The target is a DUF3768 domain-containing protein from a Pelagibius species. Its site combines helices, strands and loops, with charged residues beside nonpolar surface near the end of the chain. The binder is an antibody Fv. All structures and effects on binding here come from computer prediction, not laboratory measurement.

Target sequence: MTTTAQTDCGESGTNGATEAMRRVSIIGKQNDRYRSTLNGDAEIKGKIVTTPGIRENGPDFLMAALRAVRDFKEFSSDNDPYNEHEFGSVEVMGIKIFWKIDIYDAAYQYGSSKPADPSQSRRVLTLMLPIEY

Starting binder: VH: EVQLQESGPSLVKPSQTLSLTCSVTGDSVRRNGWSWIRKFPGNKLEYMGYIFIDGETYYHPSLKSRISITRDTSKNQHYLQLSSVTTEDTATYYCANTNRDYWGEGTLVTVSA VL: DIVLTQSPATLSVTPGDSVSLSCRASQSVGDLLHWYQQKSHESPRLLIKYASERMSGIPSRFSGSGSGTDFTLSINSVETEDFGMYFCQQISANLATFGGGTKLEIK

Predicted complex (target, then binder):
Amino acid sequence: MTTTAQTDCGESGTNGATEAMRRVSIIGKQNDRYRSTLNGDAEIKGKIVTTPGIRENGPDFLMAALRAVRDFKEFSSDNDPYNEHEFGSVEVMGIKIFWKIDIYDAAYQYGSSKPADPSQSRRVLTLMLPIEY
Amino acid sequence: EVQLQESGPSLVKPSQTLSLTCSVTGDSVRRNGWSWIRKFPGNKLEYMGYIFIDGETYYHPSLKSRISITRDTSKNQHYLQLSSVTTEDTATYYCANTNRDYWGEGTLVTVSA
Amino acid sequence: DIVLTQSPATLSVTPGDSVSLSCRASQSVGDLLHWYQQKSHESPRLLIKYASERMSGIPSRFSGSGSGTDFTLSINSVETEDFGMYFCQQISANLATFGGGTKLEIK
Repeated sequence: MTTTAQTDCGESGTNGATEAMRRVSIIGKQNDRYRSTLNGDAEIKGKIVTTPGIRENGPDFLMAALRAVRDFKEFSSDNDPYNEHEFGSVEVMGIKIFWKIDIYDAAYQYGSSKPADPSQSRRVLTLMLPIEY
Repeated sequence: EVQLQESGPSLVKPSQTLSLTCSVTGDSVRRNGWSWIRKFPGNKLEYMGYIFIDGETYYHPSLKSRISITRDTSKNQHYLQLSSVTTEDTATYYCANTNRDYWGEGTLVTVSA
Repeated sequence: DIVLTQSPATLSVTPGDSVSLSCRASQSVGDLLHWYQQKSHESPRLLIKYASERMSGIPSRFSGSGSGTDFTLSINSVETEDFGMYFCQQISANLATFGGGTKLEIK
């Protein structure tokens, strides 16, 4: 489980708050690397999963969805309140889809206890229809 | 453990607005989509509508002119409003995320003069 | 827009019987069809996702089959706790819809 920074982060003189913000920045950057390479990063390992709703729209749609997710940059405080870049919404060929990244331990059994450590973490990027979320 | 609890009036008069609250514990209202489903006398289920994680809503066409689903992520709640009710709106109302098998206990709302 | 027709409306059986419940869609929904059970005074419970994927904790006597427009929920050797309502649900459109339900009751 990621212990992401909450929006009530303090300002000056706060070593705990600064470390939490640094950890969130690392996780977000790792999520971006994982997603923008579509599981092609040598260090940030995982797998990509598509739901039946995504696949039922056919192979051209699937490829367009993967490209849109790879290229996604539309994070805001409304859709990314923890700045971990772990979720997004994008329209593909007239159909809204969601994507998300979950960070597991190396065996894909439980949430990672050290999500910022790539050697102990595995990412699962899931593409889905909104109704499937 | 995720728990959903419906709350609101059990008796509503015709032409009034039915307002229900779903309180969620164990998961975040912001991080999930949420639906309202009702079960009529006679055991028919109706999927009334859905509010997606990004706040966009989709409603059953027969209800679109009188339904509103909203949320308050700071209170971890989501809401159903159904205006201009008639006796045909008498049903047990559930808040849910059906894909995750999250269901409230349901609340019986009777519309009667 | 998508209509799900469940049949039969009522199925009366003796514990130990094996049964099949039908759900037919007015247009193809691919595999995007779920099955729910609802016992008296309980909330619905998801049994089968995506036509055939049994949920964790659901007994193996429940199985789902079909794709496109014709779907079947099978219960091998009905047990007394299985009596209640069964609903199919499609999620292929922006708004999910339920079938009319099949009541499974003791003969």

H: and L: mark the binder's heavy and light chains, and unprefixed residues belong to the target. Numbering is sequential along each chain. Each design modifies the parent sequence, the best one so far.

## Design 1

Problem: L:Y50, in CDR-L2, rests against P52 and hydrogen-bonds to E132. Would L:Y50I make predicted binding worse or better?

Solution: Worse, so the parent sequence stays. No reliable pose emerges to explain why, although isoleucine cannot supply tyrosine's hydrogen bond.

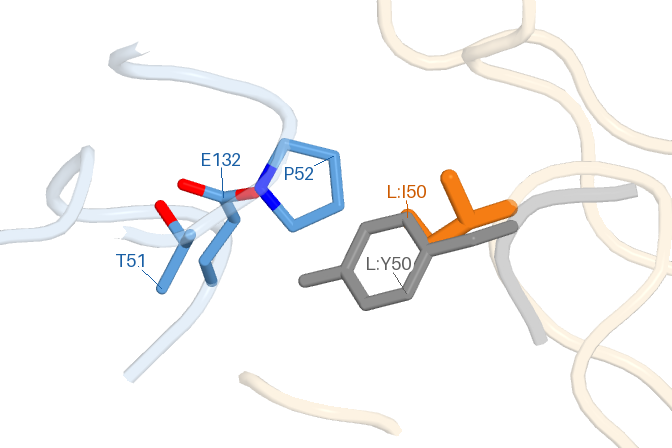
L:Y50I is overlaid on the parent's pose near T51, P52 and E132, with the old side chain gray, the new orange and target residues blue. In every panel, a dashed line is a polar contact in that particular model; the discussion ignores those that don't recur across predictions.

## Design 2

Problem: Which way does predicted affinity move with L:Y50L, another replacement of the tyrosine touching P52 and E132?

Solution: Downward, and tyrosine stays. The pose is again uncertain, but both results suggest that aliphatic bulk cannot substitute for the ring and hydroxyl.

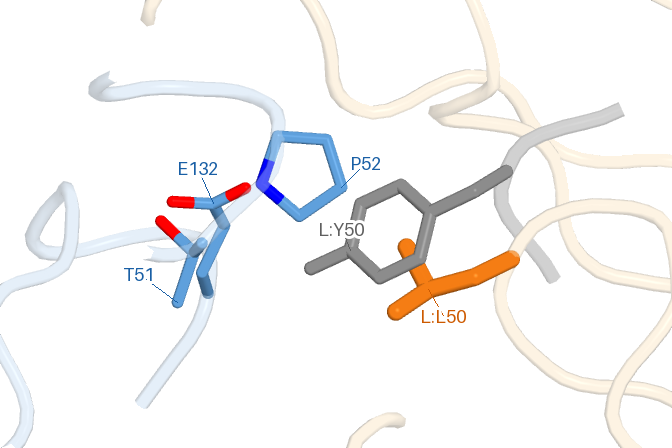
L:Y50L is shown with T51, P52 and E132.

## Design 3

Problem: H:R30, in CDR-H1, hydrogen-bonds to the D78 backbone, while H:I53, in CDR-H2, touches F87, F98 and Y133. What does H:R30Y/H:I53R do to predicted affinity?

Solution: It raises it greatly, and this becomes the parent sequence. H:Y30 lies against P81 and hydrogen-bonds to the N79 backbone. H:R53 still touches F87 and Y133, adding a salt bridge to E86 and a hydrogen bond to Y133. Arginine plausibly suits this aromatic, acidic patch, though either replacement could contribute.

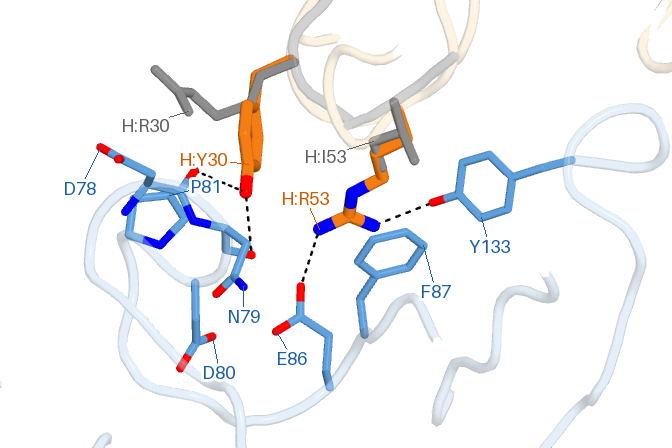
H:R30Y/H:I53R is shown with D78, N79, P81, E86, F87 and Y133.

## Design 4

Problem: H:R31 contacts Y82, E86 and Y133, H:R53 also pairs with E86, and H:N99 in CDR-H3 touches I131 and E132. How does H:R31N/H:R53I/H:N99R affect modelled binding strength?

Solution: It decreases sharply, and the parent sequence stands. H:N31 only grazes Y133, H:I53 returns to its aromatic neighbours, and H:R99 hydrogen-bonds to the E132 backbone. Losing both salt bridges to E86 is a likely cause.

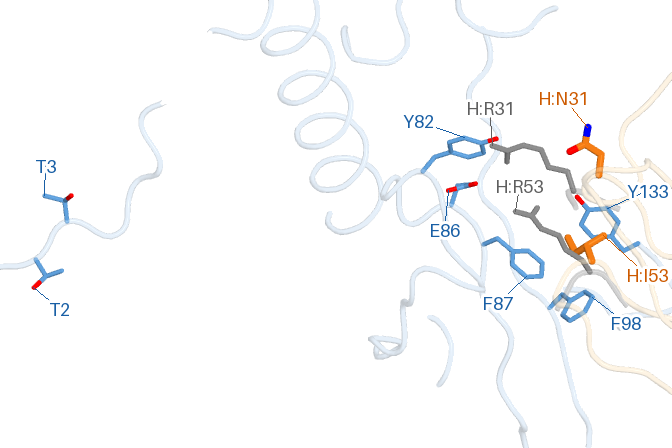
H:R31N/H:R53I is shown with Y82, E86, F87, F98 and Y133.

## Design 5

Problem: H:R53 pairs with E86 and H:E56 with K96, while L:G30 in CDR-L1 brushes the target's E56. Is H:R53F/H:E56N/L:G30R a predicted downgrade from the parent sequence?

Solution: Yes, a large one, and it is discarded. The binder cannot be placed confidently, so the cost of removing two salt-bridging side chains is only a possible explanation.

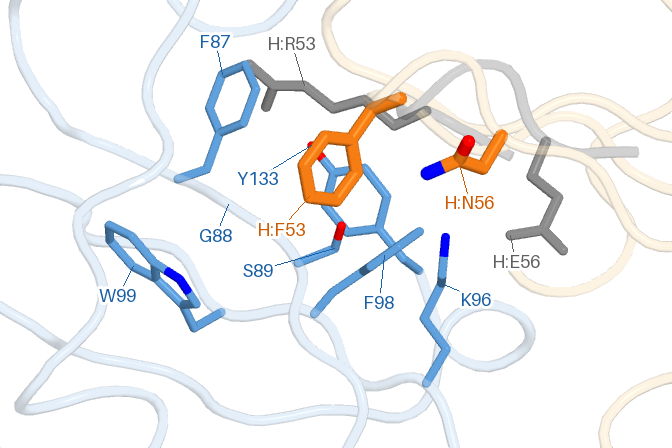
H:R53F/H:E56N is shown with F87, S89, K96, F98 and Y133.

## Design 6

Problem: L:D31 hydrogen-bonds to E56 through its backbone, with the two acidic side chains close together. Would L:D31S be worth keeping?

Solution: Yes, predicted binding improves, and it joins the parent sequence. Serine retains the backbone bond and adds a side-chain hydrogen bond to E56, probably turning repulsion into attraction.

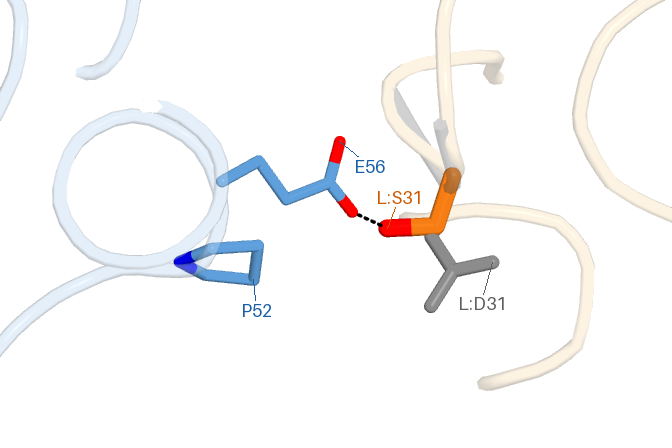
L:D31S is shown with P52 and E56.

## Design 7

Problem: H:Y58, in CDR-H2, has no lasting target contact. Would H:Y58A make modelled binding worse or better?

Solution: Better, so it is carried forward. Alanine makes no steady contact either. Elsewhere, H:R31 gains a salt bridge to E84 and H:N99 bonds to the I131 and Y133 backbones, while some other contacts lapse. The benefit appears indirect, perhaps from a resettled interface.

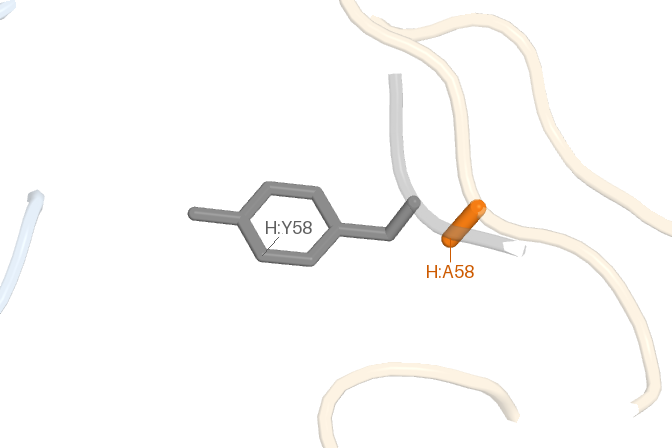
H:Y58A is shown with no target residue near enough to draw.

## Design 8

Problem: H:R53 engages E86, F87 and Y133. Which way does computed affinity move with H:R53M?

Solution: Downward, so arginine stays. Methionine touches F87, F98, K100 and Y133, but lacks the E86 salt bridge and Y133 hydrogen bond. This single replacement suggests that those polar interactions matter more than extra packing.

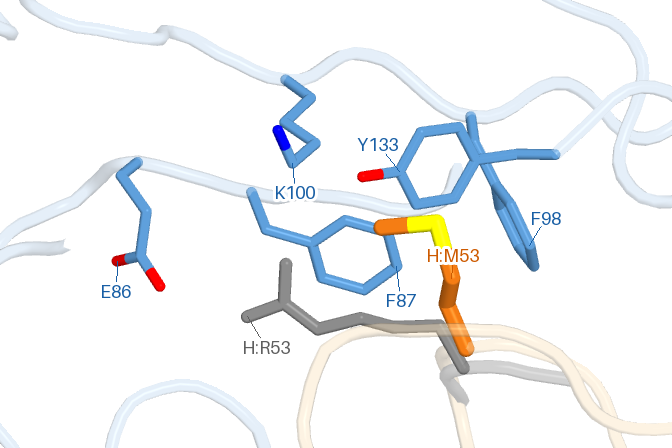
H:R53M is shown with E86, F87, F98, K100 and Y133.

## Design 9

Problem: H:F52, in CDR-H2, lies against F98, P130 and I131, H:R53 pairs with E86, and L:S31 bonds to E56. What does H:F52L/H:R53I/L:S31D do to predicted affinity?

Solution: It lowers it greatly, and none is kept. H:L52 touches K96, F98 and P130, H:I53 offers only packing, and L:D31 puts negative charge beside E56 again. The two reversions probably hurt, while leucine's own effect cannot be separated.

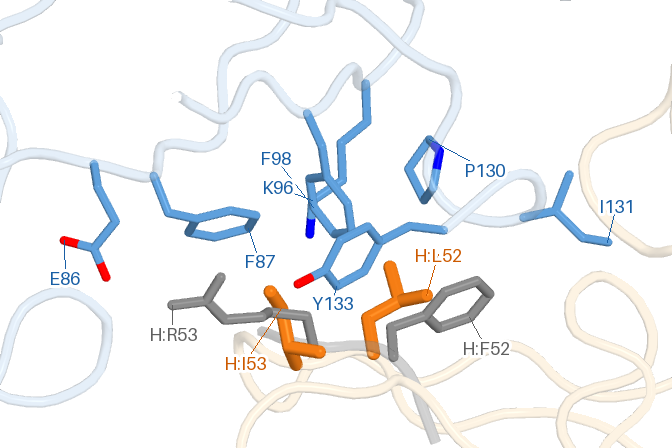
H:F52L/H:R53I is shown with E86, F87, K96, F98, P130, I131 and Y133.

## Design 10

Problem: H:G33 in CDR-H1 grazes Y133, L:L32 in CDR-L1 touches P52 and G53, and L:Y50 contacts P52 and E132. What is the impact of H:G33M/L:L32N/L:Y50L on modelled binding strength?

Solution: It decreases, leaving the parent sequence unchanged. H:M33 meets Y133, L:N32 trades packing for a hydrogen bond to E56, and L:L50 retains only P52. Lost contacts with E132, including those from H:N99, may outweigh the gains.

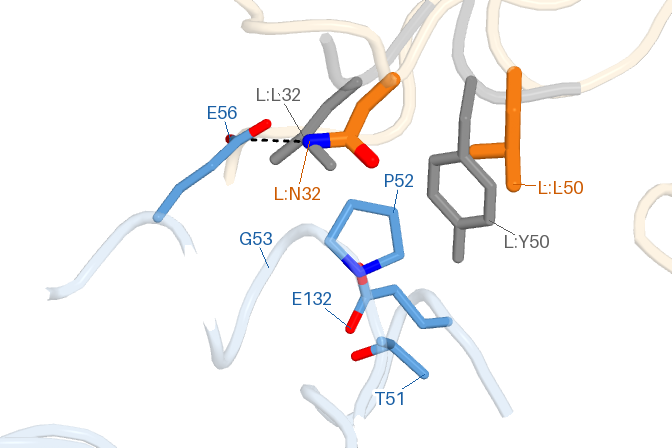
L:L32N/L:Y50L is shown with T51, P52, G53, E56 and E132.

## Design 11

Problem: H:Y30 contacts the N79 backbone, P81 and Y82, L:S31 bonds to E56, and L:A96 in CDR-L3 brushes I131. Should H:Y30L/L:S31H/L:A96P count as a predicted downgrade?

Solution: Yes, and it is set aside. H:L30 keeps only P81, L:H31 preserves the E56 bonds, and L:P96 rests on I131. Reduced contact with the N79–Y82 loop or proline's backbone constraint could be responsible, but neither is tested alone.

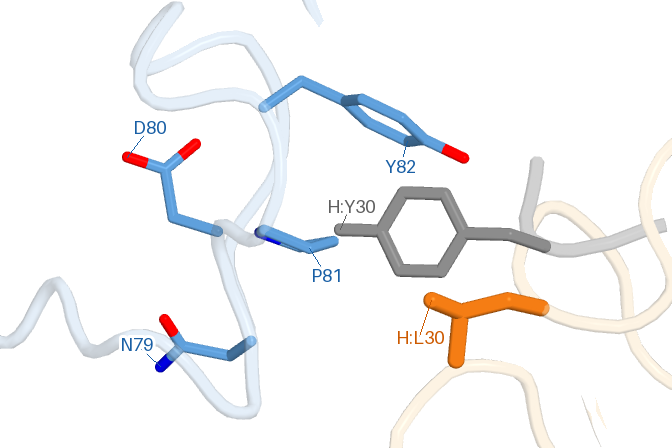
H:Y30L is shown with N79, D80, P81 and Y82.

## Design 12

Problem: H:D54, in CDR-H2, forms a salt bridge with K96 and touches F98. Would H:D54Q be worth adopting?

Solution: No, predicted binding declines, and aspartate stays. Neutral glutamine keeps the F98 contact but loses the bridge. H:E56 pairs with K96 instead, apparently without making up the loss.

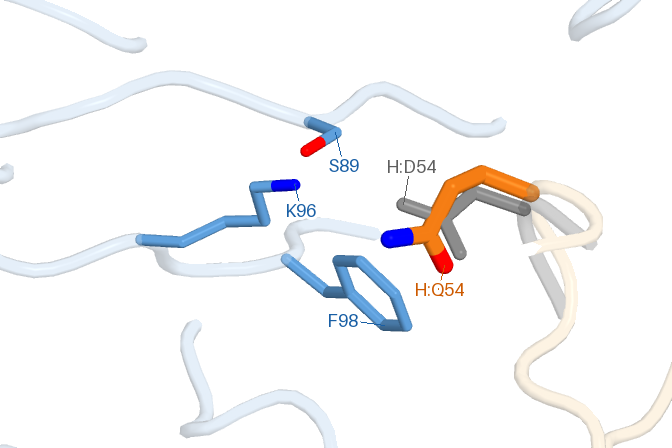
H:D54Q is shown with S89, K96 and F98.

## Design 13

Problem: H:R31 pairs with E84 and E86 and bonds through its backbone to Y133, while L:V29 in CDR-L1 scarcely reaches E56. Would H:R31Q/L:V29F make predicted binding worse or better?

Solution: Far worse, so the parent sequence holds. The binder shifts, H:Q31 has no stable contact, and L:F29 meets the target's I48 and L66. The lost charge, the bulkier ring or both may drive the change.

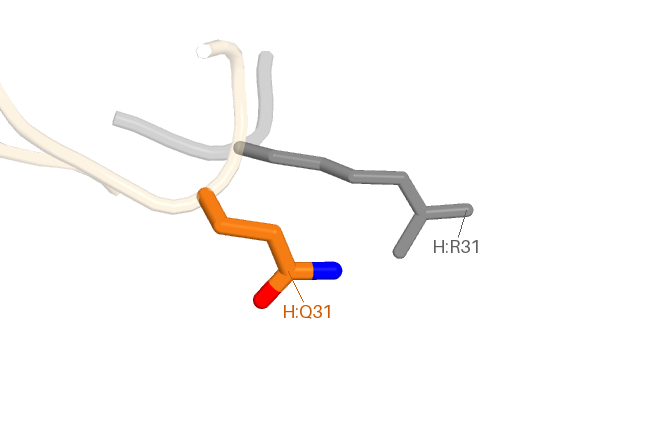
H:R31Q is shown with the old binder overlaid on the new pose and no target residue near enough to draw.

## Design 14

Problem: H:Y30 contacts N79, P81 and Y82, H:F52 touches F98, P130 and I131, and H:D101 in CDR-H3 has no steady target partner. Which way does predicted affinity move with H:Y30R/H:F52G/H:D101I?

Solution: Upward, and all three enter the parent sequence. H:R30 lies along P81 and Y82, H:G52 hardly reaches F98, and H:I101 makes no lasting contact. H:Y50 now meets P130 and I131, and framework residue H:Y47 reaches I131. Removing the phenyl ring may let these tyrosines approach, although no replacement can be credited individually.

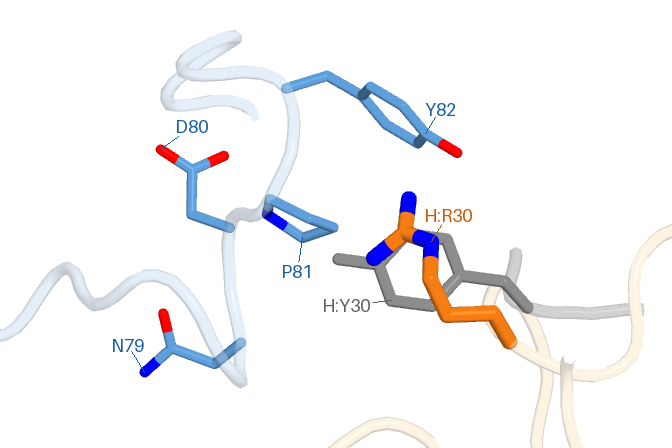
H:Y30R is shown with N79, D80, P81 and Y82.

## Design 15

Problem: L:G30 lightly touches E56. What does L:G30A do to computed affinity?

Solution: Nothing meaningful, so glycine stays. Alanine rests against E56, but L:S31 loses its hydrogen bonds there and L:A96 loses its I131 contact. The gain and losses may cancel.

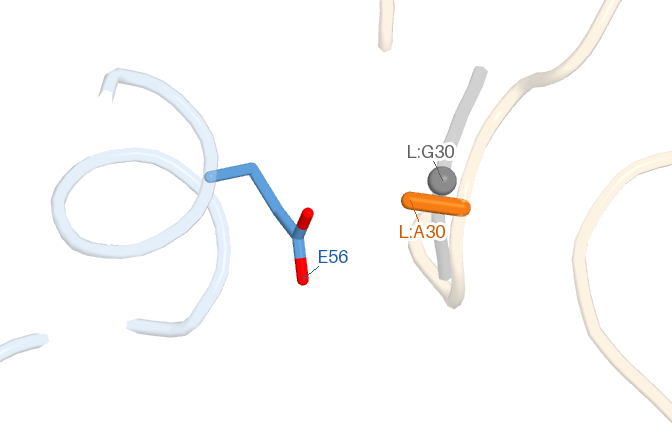
L:G30A is shown with E56.

## What the predictions favor

Design 14 is the best overall, with predicted binding far better than at the start. It carries H:F52G/H:I53R/H:Y58A/H:D101I/L:D31S, with the original H:R30 restored.

Final binder: VH: EVQLQESGPSLVKPSQTLSLTCSVTGDSVRRNGWSWIRKFPGNKLEYMGYIGRDGETAYHPSLKSRISITRDTSKNQHYLQLSSVTTEDTATYYCANTNRIYWGEGTLVTVSA VL: DIVLTQSPATLSVTPGDSVSLSCRASQSVGSLLHWYQQKSHESPRLLIKYASERMSGIPSRFSGSGSGTDFTLSINSVETEDFGMYFCQQISANLATFGGGTKLEIK

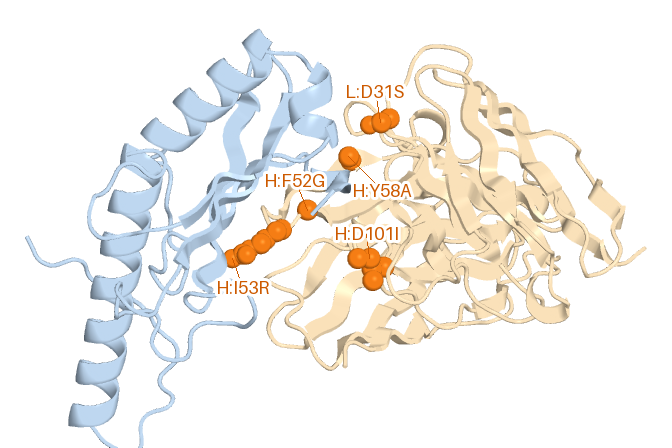
The final complex shows the target in pale blue, the binder in pale orange and side chains that differ from the start as orange spheres.

The predictions favor matched charges: H:R31 facing E84 and E86, H:R53 reaching E86 while lying against F87 and Y133, and acidic H:D54 facing K96. On the light chain, they favor a neutral hydrogen-bond donor, L:S31, beside E56, and the ring and hydroxyl of L:Y50 against P52 and E132.

Packing completes the modelled interface. Arginine or tyrosine at H:30 covers P81 and Y82, L:L32 rests on the P52 helix, and H:Y47, H:Y50 and L:I91 surround I131, while CDR-H3 hydrogen-bonds to the target's terminal backbone. Small residues suit H:58 and possibly H:52, where glycine is tested only in combination.

The predictions disfavor neutralizing the salt bridges, placing an acid at L:31, and exchanging the polar contacts of H:R53 or L:Y50 for purely hydrophobic bulk.